Engineer: Which surface of this PqqD family protein from Nitrobacteraceae does our nanobody cover?

The target is: MKIQLAPGTTLTSIEGKDVLFSVKTGDSYGLNETAARMVRLGIESGLEKAANQMAEEYSVEPSEIRADIDDLVKDLLQLKLVQTLSDQGA

The starting binder is: QWQLVESGGGLVQAGGSLRLSCTASGFTIRHFRMGWYRQTAGNEREWVAFITPGGIWSYADSVKGRFTISRDNAKNTVYLQMNSLKPEDTAVYYCAASLLDNIGVLHWGQGTPVTVSS

Folding the sequences together gives this model.
């Protein structure tokens, strides 16, 4: 499954800090470097490939990284900062 | 059986710093959105900051740049580092745990008083 940023939402790195910003609400949200990488890879390659790639980089089981990704994506969906590609309709 | 216990409050001069801690017992904070709220007499509790299970955080405008929320799941503890404190930060600070699927707080701490003198 792949994700995309919700309309009006940006992910920007400023002075080494990763920030999600919503133009619609004016709210900003901080993320650590690992969480930001999960979002970028989830957009580029999908959540499963993101989990496998990061598990290899950190020398841990993919299931451990996937649990962290699942928590992050649940947060992002509830904050309306991302959408799944299945939310695009057809 | 479950409990949130705040500590680290006290009296501090304006411009000073305090670090609040909130330790959970009876449940793990791993899957909870953890937050800090504060309350002055005669007012409703004001949200201060939250940090989600997935590592997203946000702050009320009145504390941005001065306060930092963090969590340590291994210690079952959430922290609030408060720098550059102002007299208007005087309040009882409450730790809170909620689930993102739930619009309400499931667990409140007892509160820790913070007084910032001018």
């Amino acid at each position: 499954m792949k994700i995309q940023l919700a309309p009006g939402t940006t992910l920007t790195s400023i002075e080494g800090k990763d920030v999600l910003f919503s133009v619609k609400t004016g709210d900003s949200y901080g993320l650590n470097e690992t969480a930001a990488r999960m979002v970028r890879l989830g957009i580029e390659s999908g959540l499963e490939k993101a989990a496998n790639q990061m598990a290899e980089e950190y020398s841990v089981e993919p299931s451990e990284i996937r649990a962290d990704i699942d928590d992050l994506v649940k947060d992002l969906l509830q904050l309306k900062l991302v959408q799944t590609l299945s939310d695009q309709g057809a | 059986q479950w409990q949130l216990v705040e500590s680290g409050g006290g009296l501090v001069q304006a411009g000073g710093s305090l670090r609040l801690s909130c330790t959970a017992s009876g449940f793990t904070i791993r899957h909870f959105r953890m937050g800090w709220y504060r309350q002055t007499a005669g007012n409703e509790r004001e949200w201060v900051a939250f940090i989600t299970p997935g590592g997203i955080w946000s702050y009320a405008d009145s504390v941005k740049g001065r306060f930092t929320i963090s969590r340590d799941n291994a210690k079952n503890t959430v922290y609030l580092q408060m720098n550059s404190l102002k007299p208007e930060d005087t309040a009882v600070y409450y730790c809170a745990a909620s689930l993102l699927d739930n619009i309400g707080v499931l667990h409140w701490g007892q509160g820790t008083p913070v007084t910032v003198s001018s």

Analyst: It covers a strand, D27 to L31, the loop residue N32, and a helical face where acidic D71 and D75 lie among L72, K74, L76, Q78 and L79. Numbering is sequential along each chain, with no antibody scheme. Every structure and effect here is predicted, and none is measured.

Engineer: With the starting binder as parent sequence, would P53I, I56V, W57F and S58K leave binding the same?

Analyst: No, predicted binding falls sharply. In the parent's CDR2, P53 touches target D71, I56 nestles among target Y29 and three leucines, and W57 and S58 hydrogen-bond to the strand. The variant has no reliable pose, and no single mutation can be blamed.

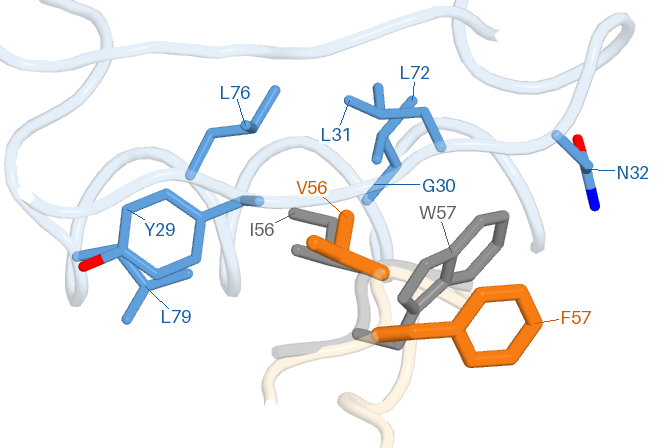
I56V and W57F overlaid on the parent's pose near target Y29, G30 and L31, with old side chains gray, new ones orange and target residues blue. The close-ups each come from a single predicted structure, whose polar contacts are dashed; the text goes by what most predictions agree on, which may be fewer bonds.

Engineer: How do you rate R30L, F50S, P53K and I56F?

Analyst: Very harmful, by prediction. They remove CDR1 R30's salt bridges to target D68 and D71, and the F50 ring that rests against target Y29. Either loss could matter, but the new geometry is uncertain.

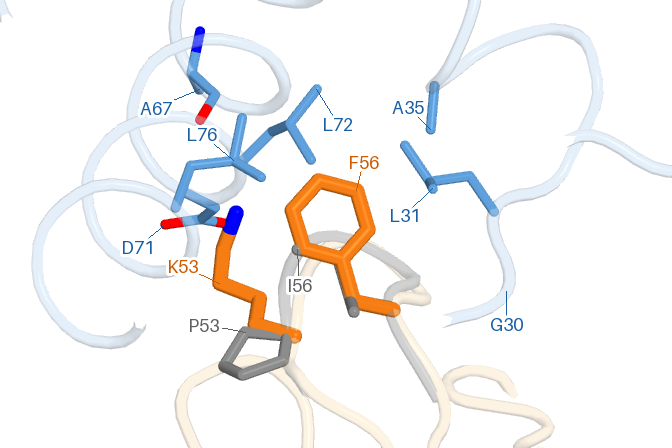
I56F and P53K overlaid on the parent's pose near target L31, D71 and L72.

Engineer: Does W57F alone cost us anything?

Analyst: Yes, predicted binding drops. W57 pairs backbone to backbone with target G30 and lies against G30, L31 and N32. Phenylalanine could keep that bond, so the larger ring probably matters, though the variant cannot be placed confidently.

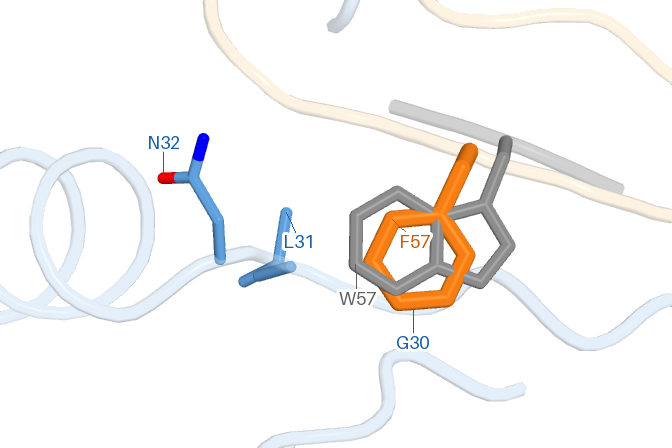
W57F beside target G30, L31 and N32.

Engineer: Would R33Y, P53L, G54R and L100F help or hurt?

Analyst: They are predicted to hurt badly. R33 has no steady contact, but G54's backbone bonds to target D75, and L100 in CDR3 leans on target D75 and Q78. Larger side chains may crowd the helix, though there is no dependable pose to confirm it.

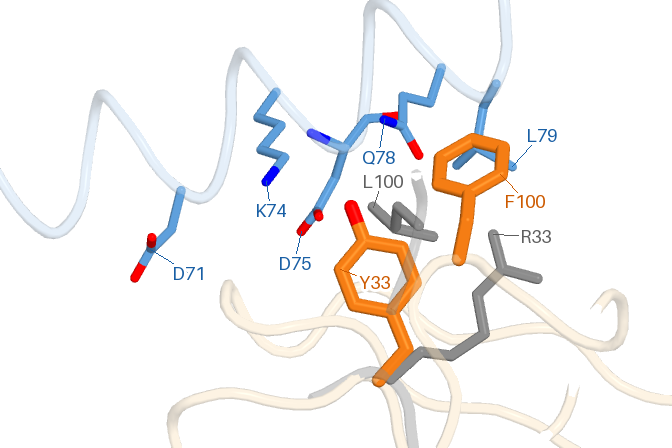
L100F and R33Y overlaid on the parent's pose near target D75, Q78 and L79.

Engineer: If D101Q were the only difference, would binding hold?

Analyst: No, it is expected to decrease. D101 in CDR3 bonds to target Q78 through its backbone, which glutamine shares. With the new pose unresolved, the contacts do not explain the loss.

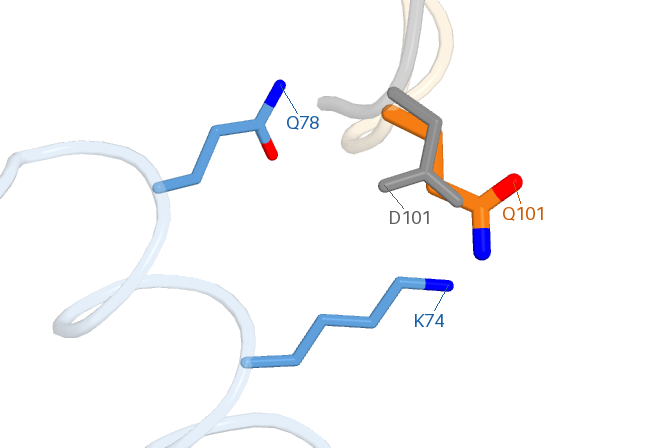
D101Q beside target K74 and Q78.

Engineer: Rate G55K.

Analyst: Harmful, the prediction says. G55 in CDR2 only grazes target G30, L31, N32 and D75. The variant finds no convincing pose, perhaps because the loop needs glycine's backbone freedom.

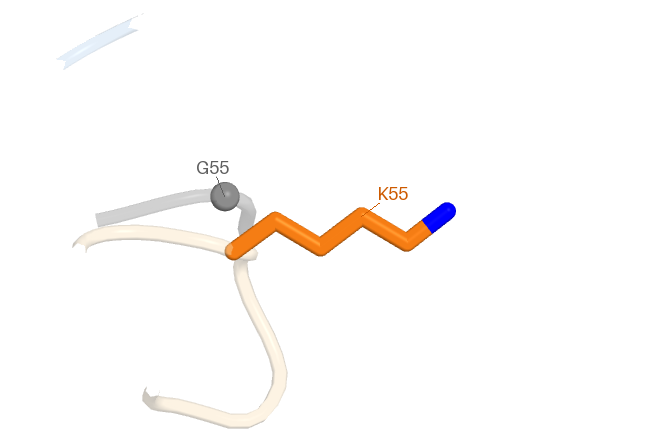
G55K, with no target residue near enough to draw.

Engineer: Do P53I and L100R cost any binding?

Analyst: No, predicted binding improves, and this becomes the parent sequence. I53 touches target D71, as proline did. R100 keeps leucine's packing and loses its backbone bond to target Q78, but forms salt bridges with target D71 and D75, despite lying against the target's positive K74. Binder I56 gains target L31, while R30 loses target D68. Charge pairing plausibly drives the gain, although neither mutation is isolated.

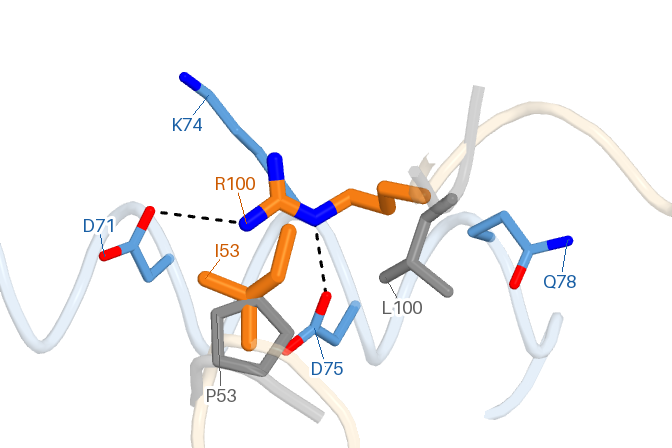
L100R and P53I beside target D71, K74, D75 and Q78.

Engineer: Would S58K help or hurt?

Analyst: It helps in the prediction and is carried forward. Serine's hydrogen bond to the target S28 backbone gives way to a salt bridge with target D27, while contact with Y29 persists. Lysine's reach and charge apparently suit this acidic spot. Elsewhere, R30 regains target D68 and I56 loses target L31.

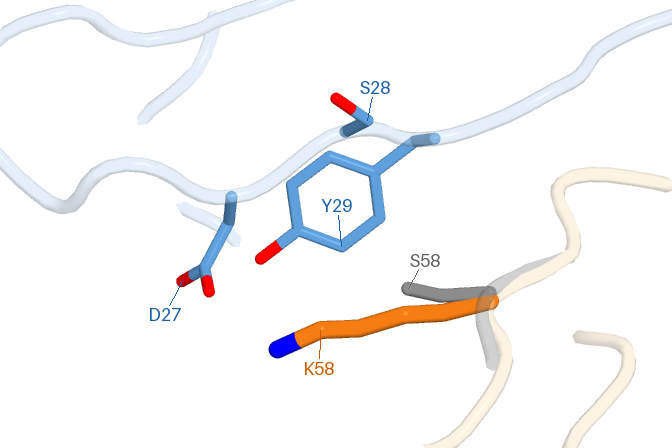
S58K beside target D27, S28 and Y29.

Engineer: Would binding stay the same with G54A, I56V, L99R and V105N?

Analyst: No, predicted binding rises greatly, and all four enter the parent sequence. A54 keeps the backbone bond to target D75 and adds packing against D71 and L72. The smaller V56 holds target Y29 and L76 and gains L31, releasing L72, D75 and L79. CDR3 positions 99 and 105 make no steady contact before or after. R100 gains a backbone bond to target Q78, and R30 loses target D68. CDR2 may fit more snugly, but the credit belongs to the group.

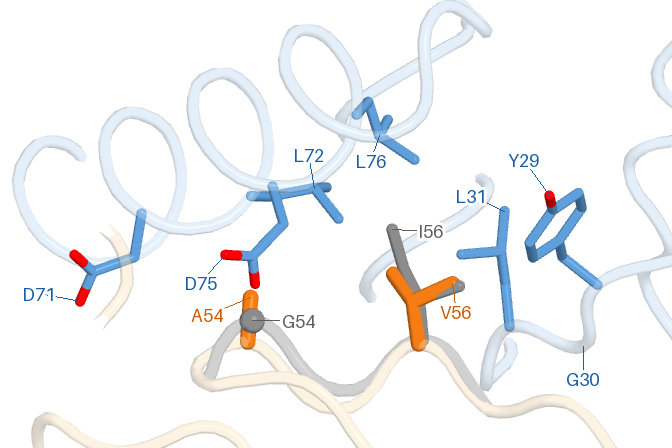
I56V and G54A beside target Y29, L31, D71, L72 and L76.

Engineer: What is your rating for I53H, V56M, W57S and R100E?

Analyst: Strongly harmful to predicted binding, with no trustworthy pose. Glutamate puts a negative charge where R100 pairs with target D71 and D75, and serine removes the ring covering the strand. Both are plausible causes.

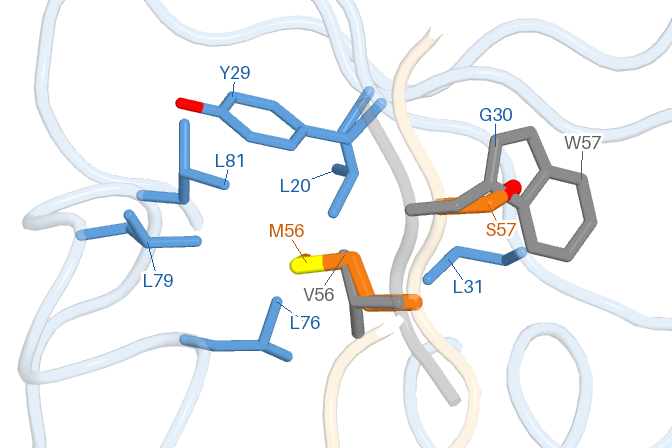
V56M and W57S near target Y29, G30, L31 and L76.

Engineer: Is there a cost to I53N?

Analyst: Yes, a large predicted one. I53 lies against target D71 and bonds through its backbone to D75, whereas asparagine hardly reaches either. R30 also loses its salt bridge to target D71, and V56 loses target L76. Isoleucine's nonpolar bulk seems to help seat its neighbors.

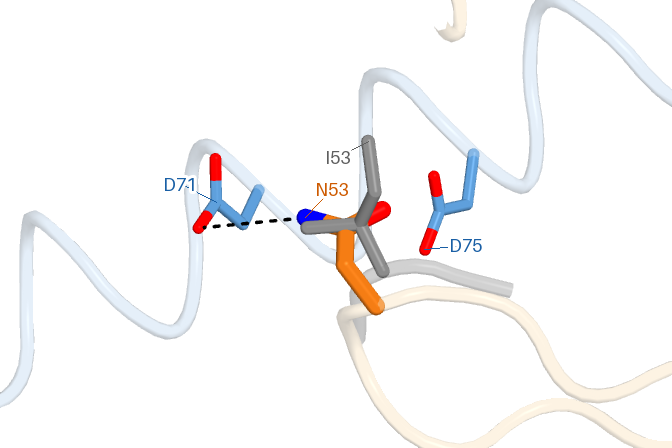
I53N beside target D71 and D75.

Engineer: Do F50L and I53P help or hurt?

Analyst: They hurt modelled binding severely. F50 contacts target Y29 and L79, and leucine holds neither. Proline touches target D75 but lacks isoleucine's D71 packing and backbone bond, and R100 loses its bond to the target D71 backbone. Either mutation could be responsible.

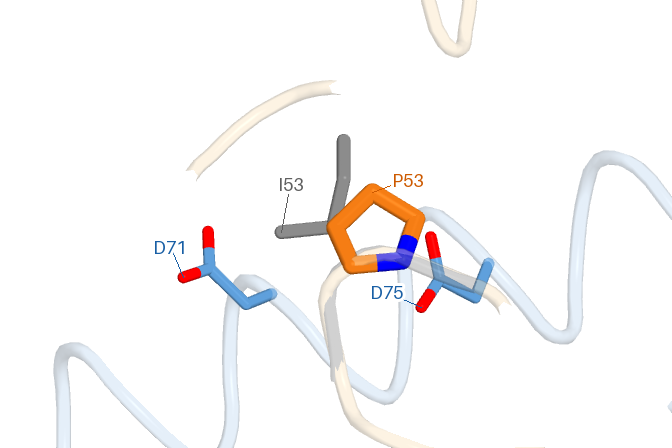
I53P beside target D71 and D75.

Engineer: Would R30L, F50I, V56A and I103W leave binding unchanged?

Analyst: No, it is predicted to fall steeply. R30's charge, paired with target D71, disappears, and two side chains against target Y29 shrink. I103 in CDR3, which only brushes target Q78, grows. Lost pairing and packing are plausible causes, but the pose is uncertain.

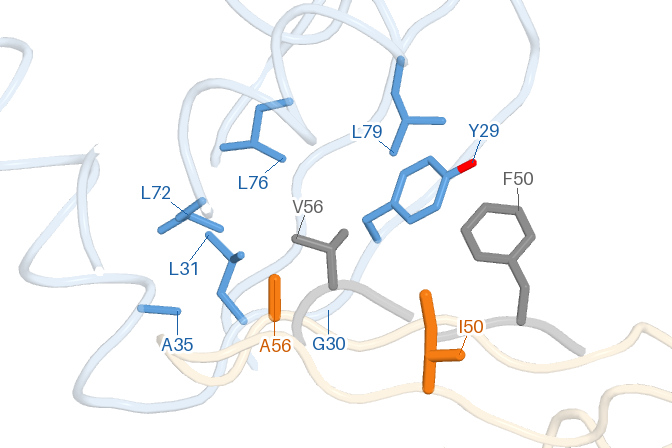
V56A and F50I near target Y29, L31, L76 and L79.

Engineer: Rate T52N, I53L, V56Y and R100N.

Analyst: Very harmful, as computed, with no settled pose. T52 in CDR2 hydrogen-bonds to target D75, and R100 pairs with the same acid. Changing both probably weakens the hold on the helix, and the other mutations may contribute.

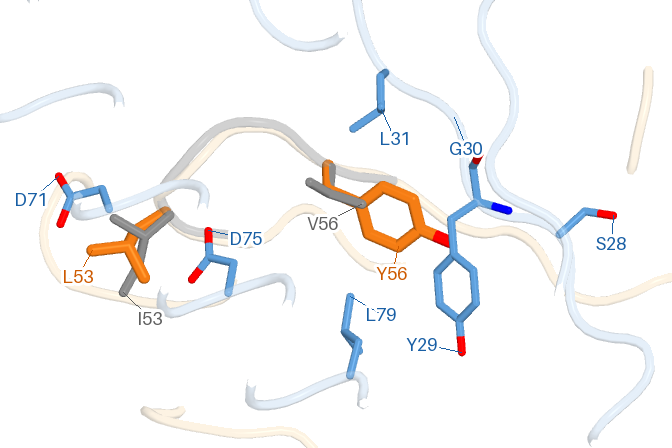
V56Y and I53L overlaid on the parent's pose near target Y29, L31, D71 and D75.

Engineer: Do we lose anything with A54V and V56Y?

Analyst: Yes, much of the predicted binding. A54 sits against target D71 and L72, and V56 between strand and helix. Both replacements are bulkier, which suggests limited room, though no reliable pose shows a clash.

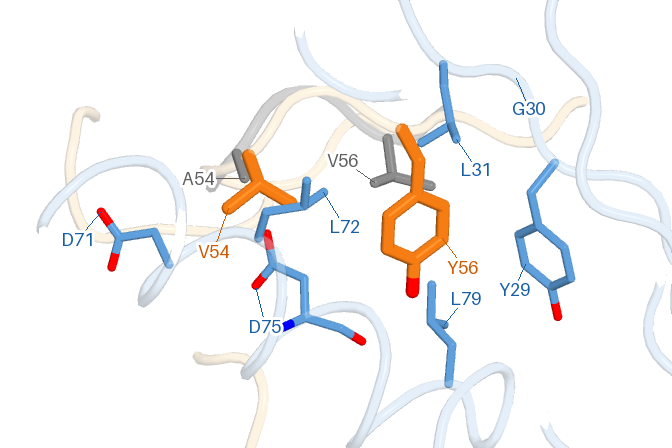
V56Y and A54V overlaid on the parent's pose near target Y29, L31, D71 and L72.

Engineer: Would R30K and A54P help or hurt?

Analyst: They are expected to hurt greatly, and the binder's placement becomes unclear. Lysine keeps the charge facing target D71 but has less reach. Proline lacks the backbone NH with which A54 presumably bonds to target D75. Their effects cannot be separated.

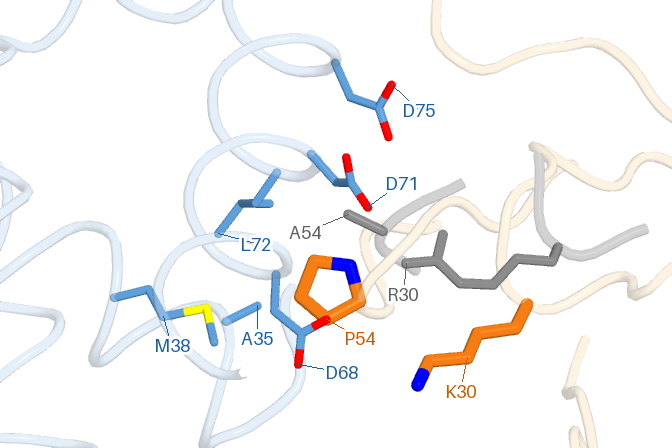
A54P and R30K near target D68, D71, L72 and D75.

Engineer: With T52I, I53D, V56L and I103N, does binding remain the same?

Analyst: No, computed binding is far weaker, with no credible pose. Isoleucine lacks T52's hydroxyl for bonding to target D75, and D53 would bring negative charge toward target D71. Both seem ill suited to an acidic helix, though neither is isolated.

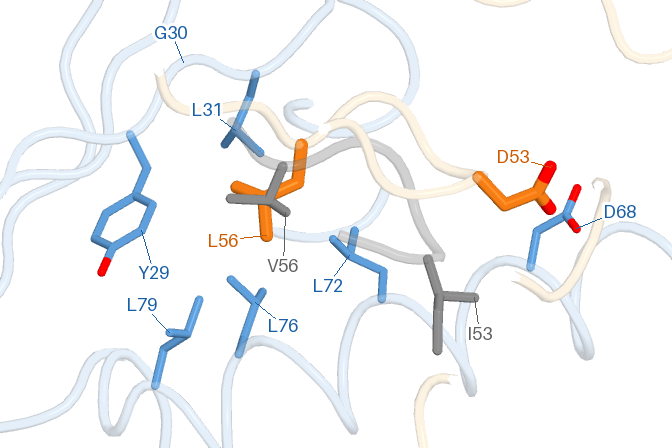
V56L and I53D near target Y29, L31, D68 and L72.

Engineer: How would you rate R33M and F50M?

Analyst: Very harmful in the prediction. M50 still touches target Y29 and L79, and position 33 in CDR1 gives up only a glancing contact with L79. V56 loses target L76, while I103 gains target Q78. These modest shifts do not explain so large a drop.

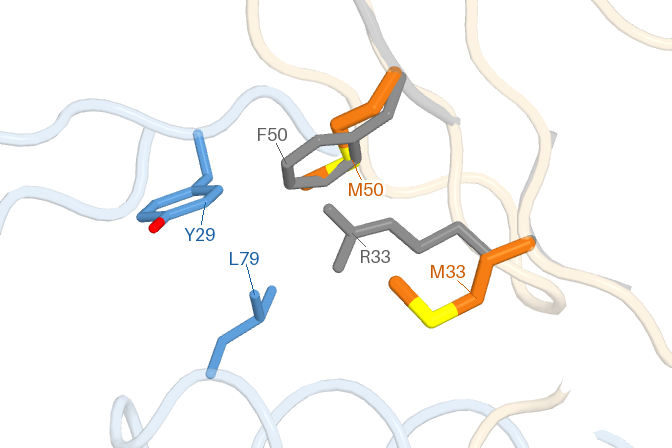
F50M and R33M near target Y29 and L79.

Engineer: Do A54G and K58S cost us anything?

Analyst: Yes, predicted binding declines. Glycine keeps the backbone bond to target D75 but loses packing against D71 and L72. Serine trades the salt bridge with target D27 for its old bond to S28. That fits the earlier S58K result, leaving alanine's own contribution uncertain.

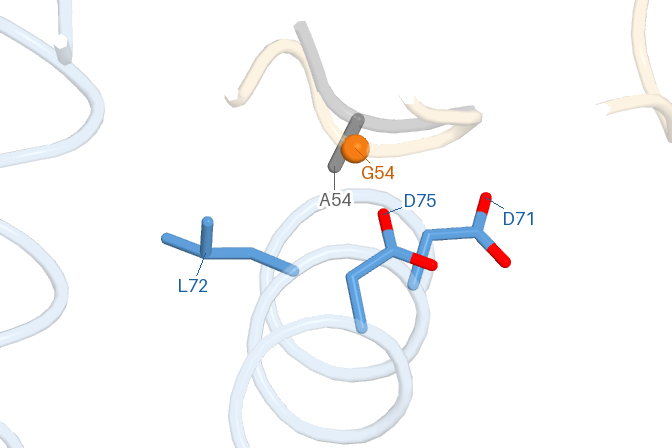
A54G beside target D71, L72 and D75.

Engineer: Which design comes out best overall?

Analyst: The one carrying P53I, G54A, I56V, S58K, L99R, L100R and V105N. Its modelled interface is confident, and it is predicted to bind far better than the start.

Its sequence is: QWQLVESGGGLVQAGGSLRLSCTASGFTIRHFRMGWYRQTAGNEREWVAFITIAGVWKYADSVKGRFTISRDNAKNTVYLQMNSLKPEDTAVYYCAASRRDNIGNLHWGQGTPVTVSS

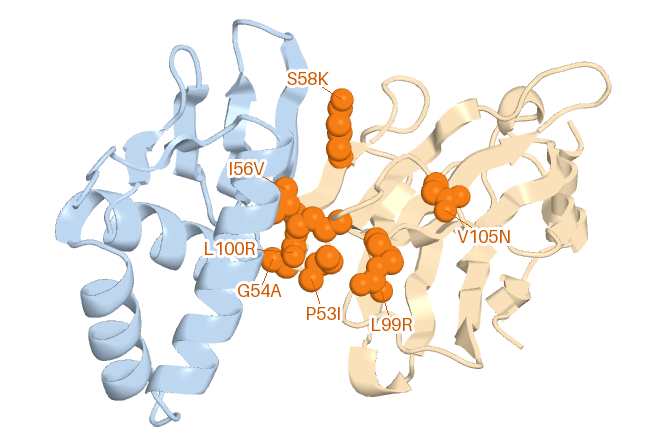
The final complex, with the target pale blue, the binder pale orange and side chains that differ from the start as orange spheres.

Engineer: What does this target want from a binder?

Analyst: The predictions favor positive side chains facing its acids: binder K58 at target D27, R100 at target D71 and D75, and R30 at target D71. CDR2 carries most of the rest. Along the helix, the favored arrangement has T52's hydroxyl, nonpolar I53 and small A54. Along the strand, it has aromatic F50, compact V56 and the large W57 ring.

Single mutations support I53, G55, W57, K58 and D101, each against one alternative, while the other preferences rest on combined changes. The predictions argue against acidic side chains at 53 or 100, bulky ones at 54 to 56, and smaller or nonaromatic replacements at 50 and 57.